The target is an archaeal ribosomal-protein-alanine N-acetyltransferase.

Target sequence: MHINRVCLPENYTDYFFVDLHRRFPETFIVAEEDGQVVGYIMCRIELGFSNFGFSGLTKKGHIVSIAVLPEHQRKGIGHALITKAMEGMKLYKAKQCFLEVRVTNMQAINLYKKLGFQVTKTIRNYYADGEDAYVMSVKL

Starting nanobody, numbered sequentially along the chain: QVQLQESGGGLVQAGGSLRLSCVASGRVPSDMLFVWFRQAPGKERKFVAAIIGGETNSAESVKGRFTISRDNAKNTVHLQMNSLKPEDTAVYYCHSYDKDTSKEYWGKGTQVTVSS

Predicted starting complex, target first:
């Protein structure tokens, strides 16, 4: 499995992916197997309040999207993607990392807990179908 | 692009009150971070208070005396300063951060002078 930053050429039409890759390339990681992308993680760096309730401002890594193809799950790909992205976040001086996850997504929640994330907030009706999200956070 | 303009500074007696305003122009999302910093002569800029999405946070030295608020309709952030002390004398800067672009913006500052 190869986990590398992706160099996206200008001919990609999805502005959101191109913008995040352009600004934070060390935190935009893909996993490849036999020349096929089997998973990815897409992040940004934000300035805001600490998710752990401390006063003042802190720089935070935000995992905006992560996915691993179903046939390649449970091989440690998600763990590796997150670990590599968090290394990238440290290059930008981020002090914590966070994400949103469906409260019913126990597989993902368990993965994040193994990586040291904890629930720091619940957002009511976050998803389009009305499901709540956990905000899960870890210190870097 | 965002431009920030502070106003409301001036000279006030200790124990008095002052209200600073920061008018933001351009495209200003409702979840944009706004921060007041202050810089006393010969010292580094220091965090005073911040607001994002209706949530607020303040430095311990001003907690209970200063209140930050935002008027989304006017894209204006206020700092209500009560029970002012000579130690509050500084240039106060409005600062904003757009998480979608990672761009920071600074105002030119407004002088607050608290006489004993």
């Amino acid at each position: 499995m190869h986990i590398n930053r992706v160099c996206l050429p200008e001919n990609y039409t999805d502005y959101f992916f191109v913008d995040l890759h352009r600004r934070f390339p060390e935190t935009f990681i893909v996993a490849e197997e036999d020349g096929q992308v089997v998973g990815y993680i897409m992040c940004r760096i934000e300035l805001g309040f600490s998710n752990f309730g401390f006063s003042g401002l802190t720089k935070k890594g935000h995992i905006v999207s992560i996915a691993v193809l179903p046939e390649h799950q449970r091989k440690g790909i998600g763990h590796a993607l997150i670990t590599k992205a968090m290394e990238g976040m440290k290059l930008y001086k981020a002090k914590q990392c966070f994400l949103e996850v469906r409260v019913t997504n126990m597989q993902a929640i368990n993965l994040y807990k193994k990586l040291g994330f904890q629930v720091t907030k619940t957002i009511r009706n976050y998803y389009a179908d009305g499901e709540d999200a956990y905000v899960m956070s870890v210190k870097l | 692009q965002v431009q920030l303009q502070e106003s409301g500074g001036g000279l006030v007696q200790a124990g008095g009150s002052l209200r600073l305003s920061c008018v933001a122009s351009g495209r200003v999302p409702s979840d944009m971070l706004f921060v007041w910093f202050r810089q006393a002569p010969g010292k580094e800029r220091k965090f005073v208070a911040a607001i994002i999405g209706g949530e607020t946070n303040s430095a311990e030295s001003v907690k209970g005396r200063f209140t930050i608020s935002r008027d989304n309709a006017k894209n204006t952030v206020h700092l209500q300063m009560n029970s002012l002390k000579p130690e509050d004398t500084a240039v106060y800067y409005c600062h904003s951060y757009d998480k979608d672009t990672s761009k920071e913006y600074w105002g030119k500052g407004t002088q607050v002078t608290v006489s004993s």

All structures and effects on binding described here come from computational prediction, not from laboratory measurement.

## Variant 1

Ile52→Ala/Tyr97→Trp underperforms in silico against the baseline (the best design so far, here the starting nanobody) and is dropped. Binder Ile52, in CDR2, packs against target Phe49, while Tyr97, in CDR3, hydrogen-bonds to the backbone of target Ile45 and rests on Glu46 and Leu47. The variant has no reliable placement on the target. Either the shorter alanine or the loss of tyrosine's hydroxyl could be responsible.

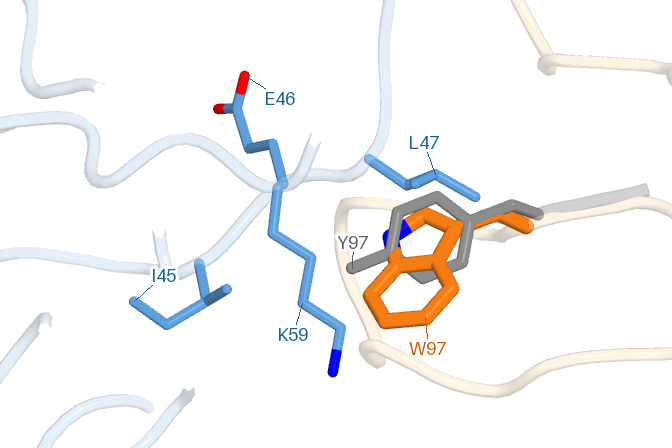
Tyr97→Trp near target Ile45, Glu46, Leu47 and Lys59, with the old side chain gray, the new one orange and target residues blue. Each close-up shows one of several predicted models, with close polar atoms joined by dashes; some don't hold up in repeat predictions, and the text doesn't count them.

## Variant 2

Asp100→Leu/Ser102→Glu is predicted to be deleterious. In the baseline's CDR3, Asp100 forms a salt bridge with target Arg44 and a backbone hydrogen bond to Arg23, which also hydrogen-bonds with binder Ser102. Leucine cannot form a salt bridge, and although glutamate might seem a good partner for arginine, no convincing complex emerges.

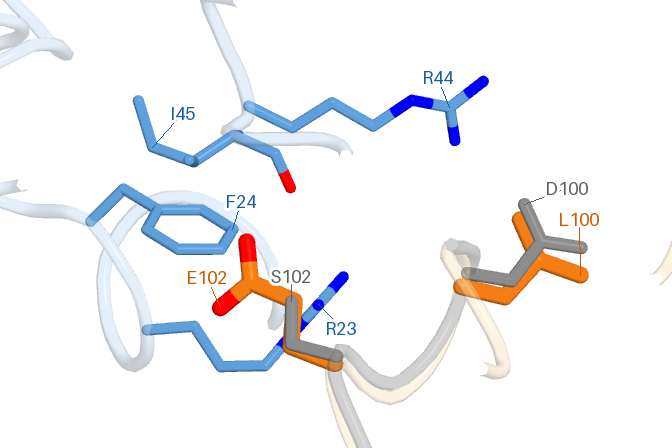
Asp100→Leu/Ser102→Glu overlaid on the baseline pose, near target Arg23, Phe24, Arg44 and Ile45.

## Variant 3

On its own, Asp100→Trp also underperforms in silico, leaving the binding mode unresolved. Tryptophan retains the backbone atoms that meet target Arg23 but has no charge to offer Arg44. This suggests that the salt bridge matters, though the added bulk may contribute.

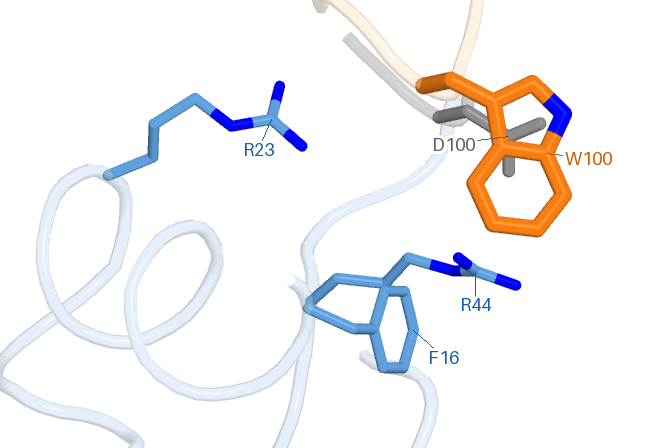
Asp100→Trp with target Phe16, Arg23 and Arg44.

## Variant 4

The prediction for Glu55→Ala is deleterious. Binder Glu55, in CDR2, lies against target Phe49 and forms a salt bridge with Lys121. Alanine gives up both reach and charge, which may explain why the nanobody no longer docks convincingly.

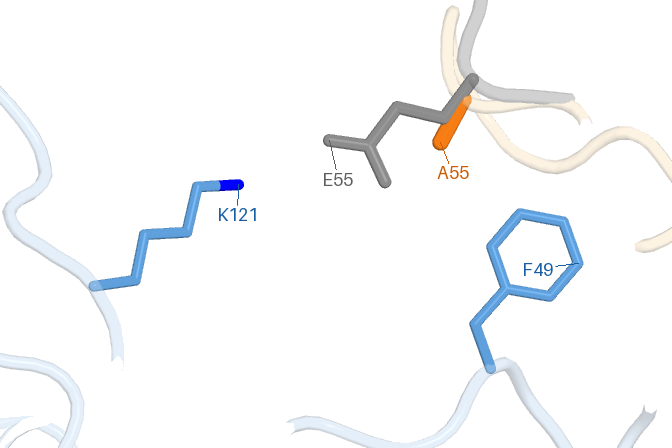
Glu55→Ala overlaid on the baseline pose, near target Phe49 and Lys121.

## Variant 5

Ile51→Thr/Ser102→Phe falls short of the baseline in silico. Binder Ile51, in CDR2, only grazes target Phe49, whereas Ser102 hydrogen-bonds to Arg23 and is replaced by a large ring with no hydroxyl. The variant's position is uncertain, and the effects of the two edits cannot be separated.

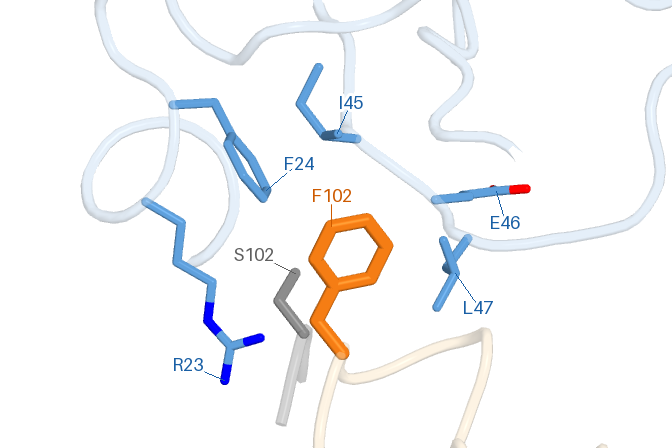
Ser102→Phe with target Arg23, Phe24, Ile45, Glu46 and Leu47.

## Variant 6

Asn57→Leu/Ser102→Arg is expected to be deleterious. Binder Asn57, in CDR2, packs against target Phe49 and Ser55 and hydrogen-bonds to the backbone of Gly56. Leucine is similar in size but has no polar group for that bond, and arginine at 102 would bring a positive charge toward target Arg23. Either could account for the lack of a dependable pose.

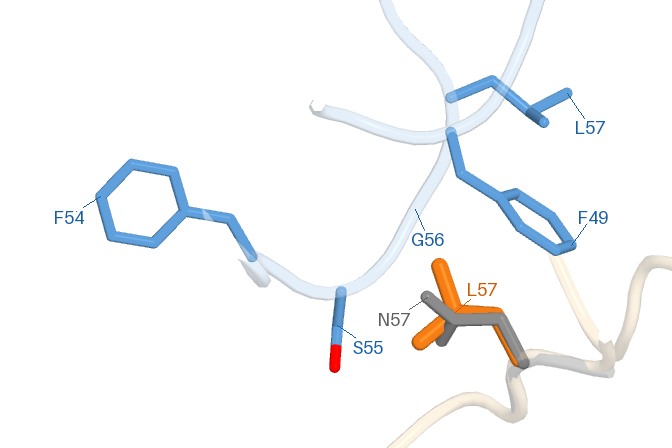
Asn57→Leu overlaid on the baseline pose, near target Phe49, Phe54, Ser55, Gly56 and Leu57.

## Variant 7

In silico, Thr101→Tyr/Ser102→Asp underperforms, and its placement is doubtful. Both original CDR3 residues hydrogen-bond to target Arg23, Thr101 through its backbone. A backbone bond can in principle survive a side-chain swap, but only if the loop keeps its shape, which either edit might disturb.

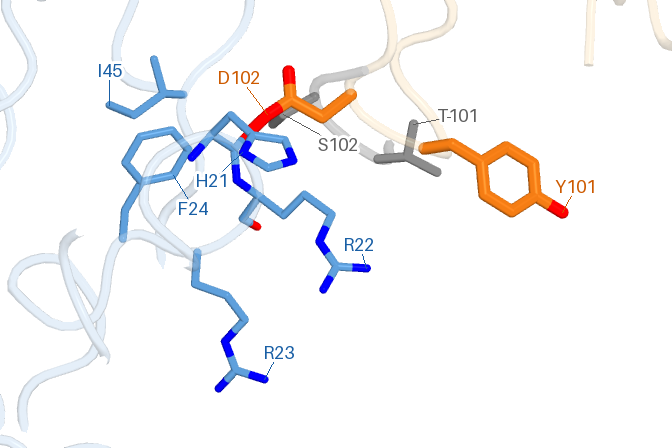
Thr101→Tyr/Ser102→Asp with target His21, Arg22, Arg23, Phe24 and Ile45.

## Variant 8

Ile51→Leu is predicted to be deleterious. The binder's isoleucine makes only glancing contact with target Phe49, yet exchanging it for its isomer leaves no trustworthy complex. The contacts do not explain this result.

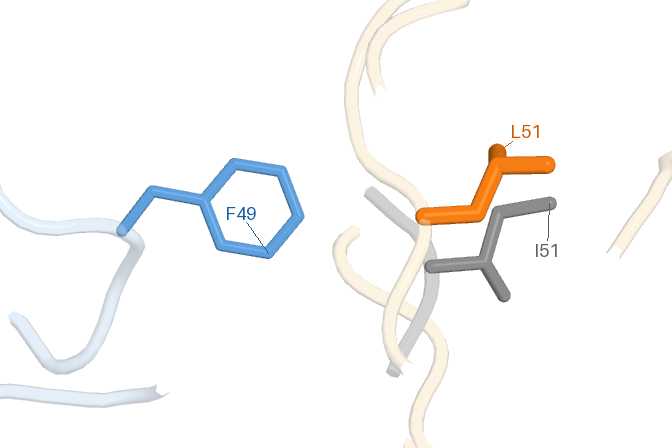
Ile51→Leu beside target Phe49.

## Variant 9

The baseline outperforms Glu55→Asp/Thr101→Ala in silico. Aspartate keeps the charge at binder position 55 but is one carbon shorter, so it may reach target Lys121 and Phe49 less well. Alanine might alter the backbone that meets Arg23. With no clear pose for the variant, both ideas remain conjecture.

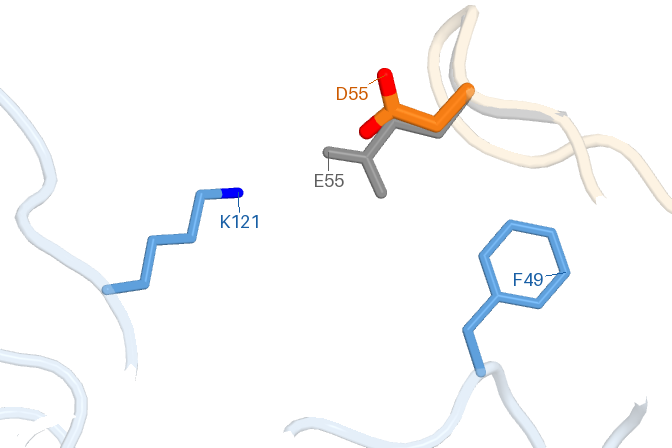
Glu55→Asp overlaid on the baseline pose, near target Phe49 and Lys121.

## Variant 10

Ala50→Pro is modelled as deleterious. Binder Ala50, at the start of CDR2, packs against target Phe49. Proline restricts the backbone and removes its amide hydrogen, so local distortion is a plausible reason that the nanobody finds no settled position.

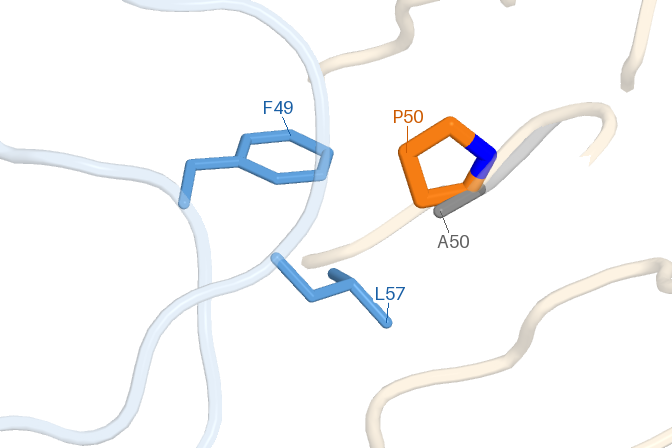
Ala50→Pro overlaid on the baseline pose, near target Phe49 and Leu57.

## Variant 11

With Asn57→Val/Asp100→Ser, the design again underperforms in silico. Valine's side chain cannot hydrogen-bond to the backbone of target Gly56, and serine lacks the charge to pair with Arg44. The predicted complex is unreliable, and either loss could be the cause.

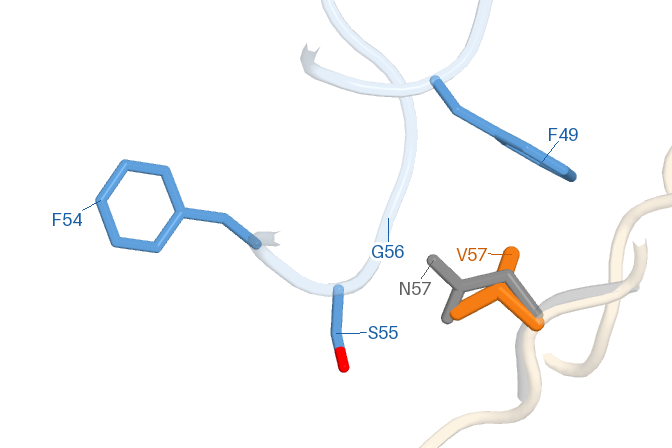
Asn57→Val overlaid on the baseline pose, near target Phe49, Phe54, Ser55 and Gly56.

## Variant 12

Ser102→His alone is predicted to be deleterious, with no well-defined docking. Histidine can form hydrogen bonds, but its ring may not reproduce serine's contact with target Arg23. Every replacement at 102 so far has been larger than serine, which is consistent with a need for a small polar side chain.

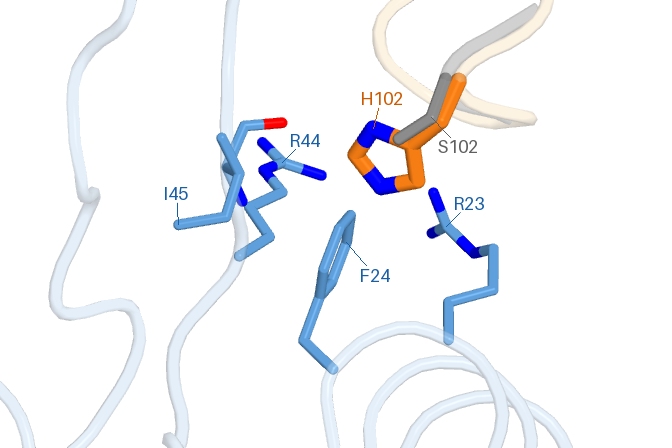
Ser102→His overlaid on the baseline pose, near target Arg23, Phe24, Arg44 and Ile45.

## Variant 13

Thr56→Ile/Asp100→Ala underperforms in silico. Binder Thr56, in CDR2, merely brushes target Phe49, while alanine at 100 gives up the salt bridge to Arg44. The uncertain pose matches the other variants lacking Asp100, although the isoleucine may share responsibility.

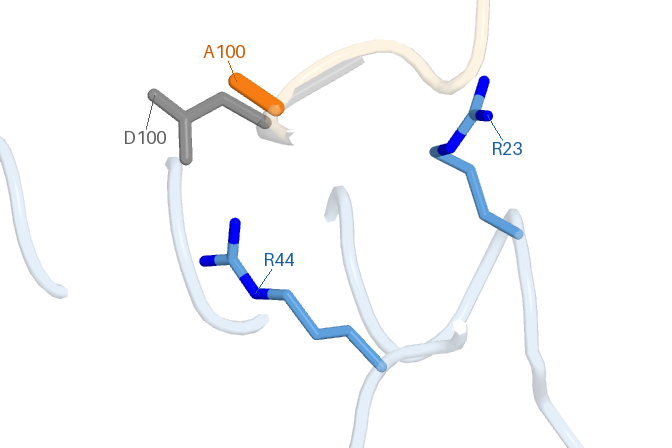
Asp100→Ala with target Arg23 and Arg44.

## Variant 14

A deleterious effect is predicted for Ser58→Asn/Thr101→Asp. Binder Ser58, in CDR2, has only marginal contact with target Ser55, and Thr101 meets Arg23 through its backbone. Adding a negative charge near that arginine yields no credible complex here, for reasons the contacts leave unclear.

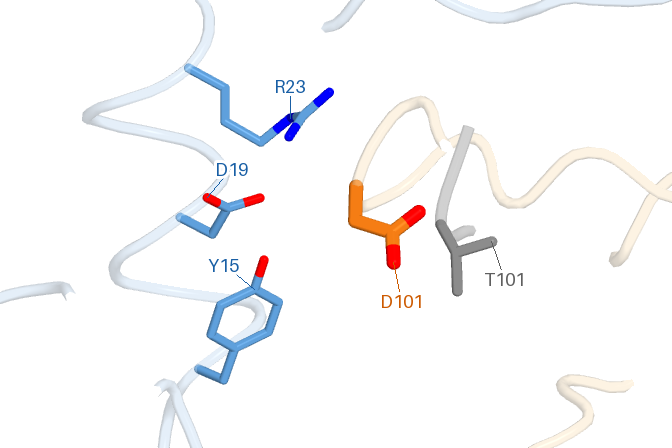
Thr101→Asp with target Tyr15, Asp19 and Arg23.

## Variant 15

Thr56→Ile/Thr101→Trp also underperforms in silico and cannot be placed with confidence. The edits enlarge binder residues at the fringe of target Phe49 and next to Arg23. Small, acidic and aromatic replacements at 101 have all accompanied poorer predictions, but always with a second edit, so threonine's own importance is unsettled.

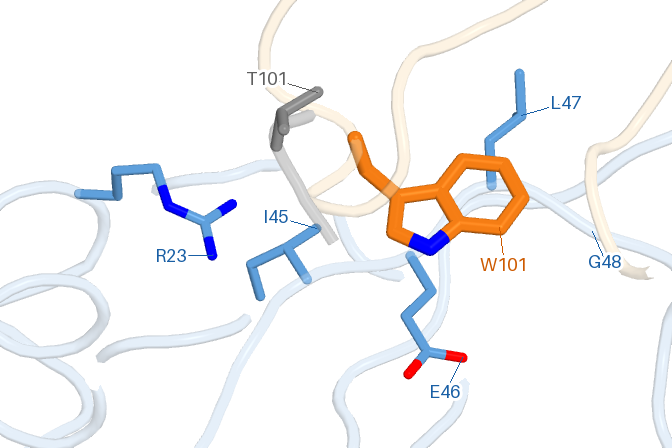
Thr101→Trp overlaid on the baseline pose, near target Arg23, Ile45, Glu46, Leu47 and Gly48.

## Variant 16

Val35→Ala outperforms the baseline in silico by a wide margin and becomes the new baseline. Binder Val35, in CDR1, packs against target Leu57, whereas alanine hardly reaches it. Instead, framework Phe37 now packs against that leucine, and binder Ile52 gains contact with target Gly48. The likely explanation is that valine was in the way, and trimming it lets the leucine settle against the nanobody's aromatic framework. Giving up one contact can improve the overall fit.

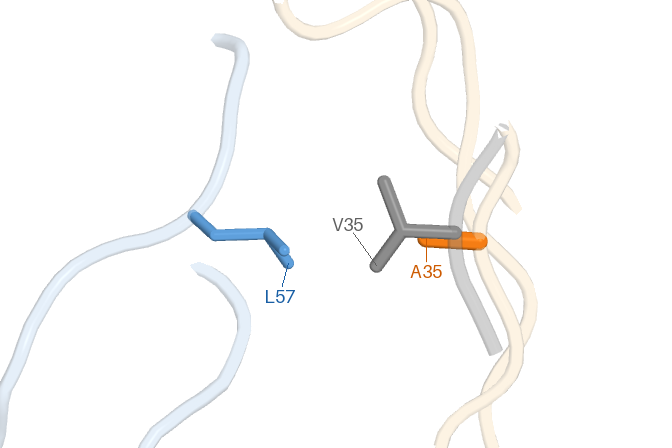
Val35→Ala beside target Leu57.

## Variant 17

Added to that baseline, Ala50→Gly/Ser58→Asp is predicted to be beneficial, and both edits are carried forward. Binder Ala50 now packs against target Phe49 and Leu57, but glycine keeps only a faint touch on Phe49. Aspartate at 58, like serine, just skims target Ser55. Binder Leu33 also loses its packing on target Leu47, and Ile52 its contact with Gly48.

These losses do not explain the gain. Glycine may provide room or flexibility, or aspartate a helpful charge, but neither edit is tested alone.

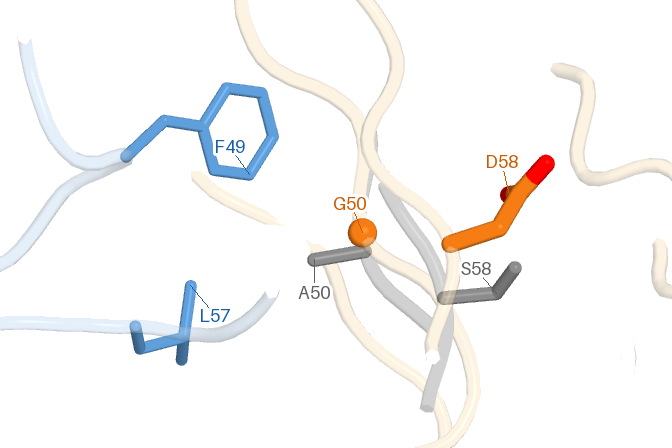
Ala50→Gly/Ser58→Asp with target Phe49 and Leu57.

## Variant 18

Asn57→Met underperforms the updated baseline in silico and is not kept. Methionine packs against target Phe49, Ser55 and Gly56, but asparagine's hydrogen bond to the Gly56 backbone is gone. Nonpolar packing apparently does not compensate, a reading that also fits the earlier variants with leucine or valine here.

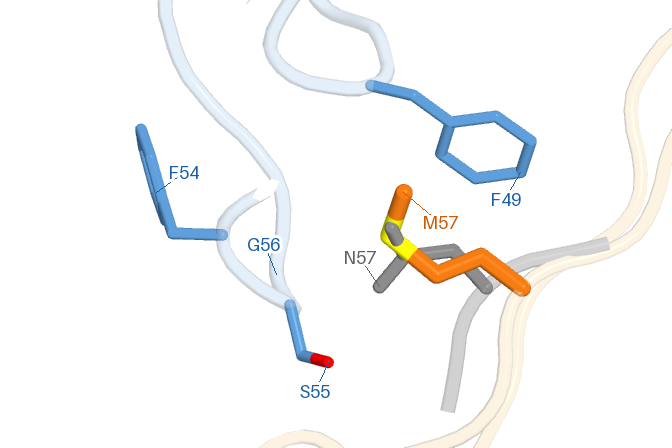
Asn57→Met with target Phe49, Phe54, Ser55 and Gly56.

## What the target wants from a binder

The best design is variant 17, carrying Val35→Ala/Ala50→Gly/Ser58→Asp. It far outperforms the starting nanobody in silico, although its predicted interface is only moderately confident.

Final sequence: QVQLQESGGGLVQAGGSLRLSCVASGRVPSDMLFAWFRQAPGKERKFVAGIIGGETNDAESVKGRFTISRDNAKNTVHLQMNSLKPEDTAVYYCHSYDKDTSKEYWGKGTQVTVSS

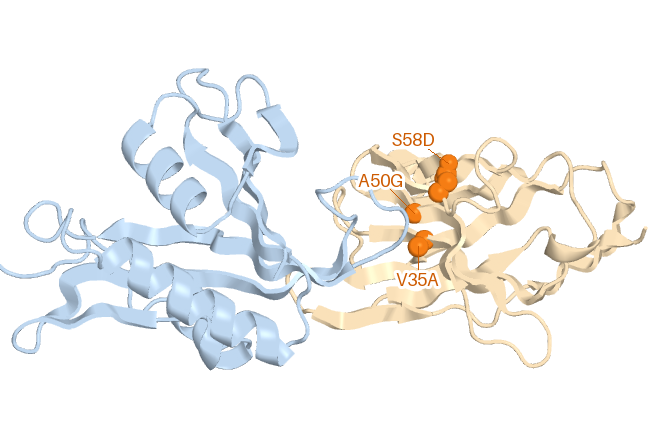
The final complex, with the target pale blue, the binder pale orange and side chains that differ from the start as orange spheres.

The predictions favor a roomy hydrophobic seat for target Leu57, formed by binder Leu33, Phe37 and Phe47. Alanine in place of valine at 35 is the best-supported improvement, while glycine at 50 and aspartate at 58 are favored as a pair.

Around target Phe49, they favor packing from binder Ile52, Glu55 and Asn57, with the asparagine's amide hydrogen-bonding to the target's Gly56 backbone. The salt bridge from Glu55 to target Lys121 is absent from the final model, so the glutamate's length may matter as much as its charge.

In CDR3, the favored arrangement has Tyr97 bonding to the target's Ile45 backbone and lying on Glu46 and Leu47, with Lys99 also against Glu46. An acidic side chain at 100 pairs with target Arg44, and a small hydroxyl-bearing one at 102 meets Arg23.

The predictions argue against nonpolar residues at binder position 57, uncharged ones at 100, larger ones at 102, proline at 50, leucine at 51 and alanine at 55. Apart from Asn57→Met, these warnings come from the starting design, whose pose is lost even after conservative edits, so they may partly reflect its fragility.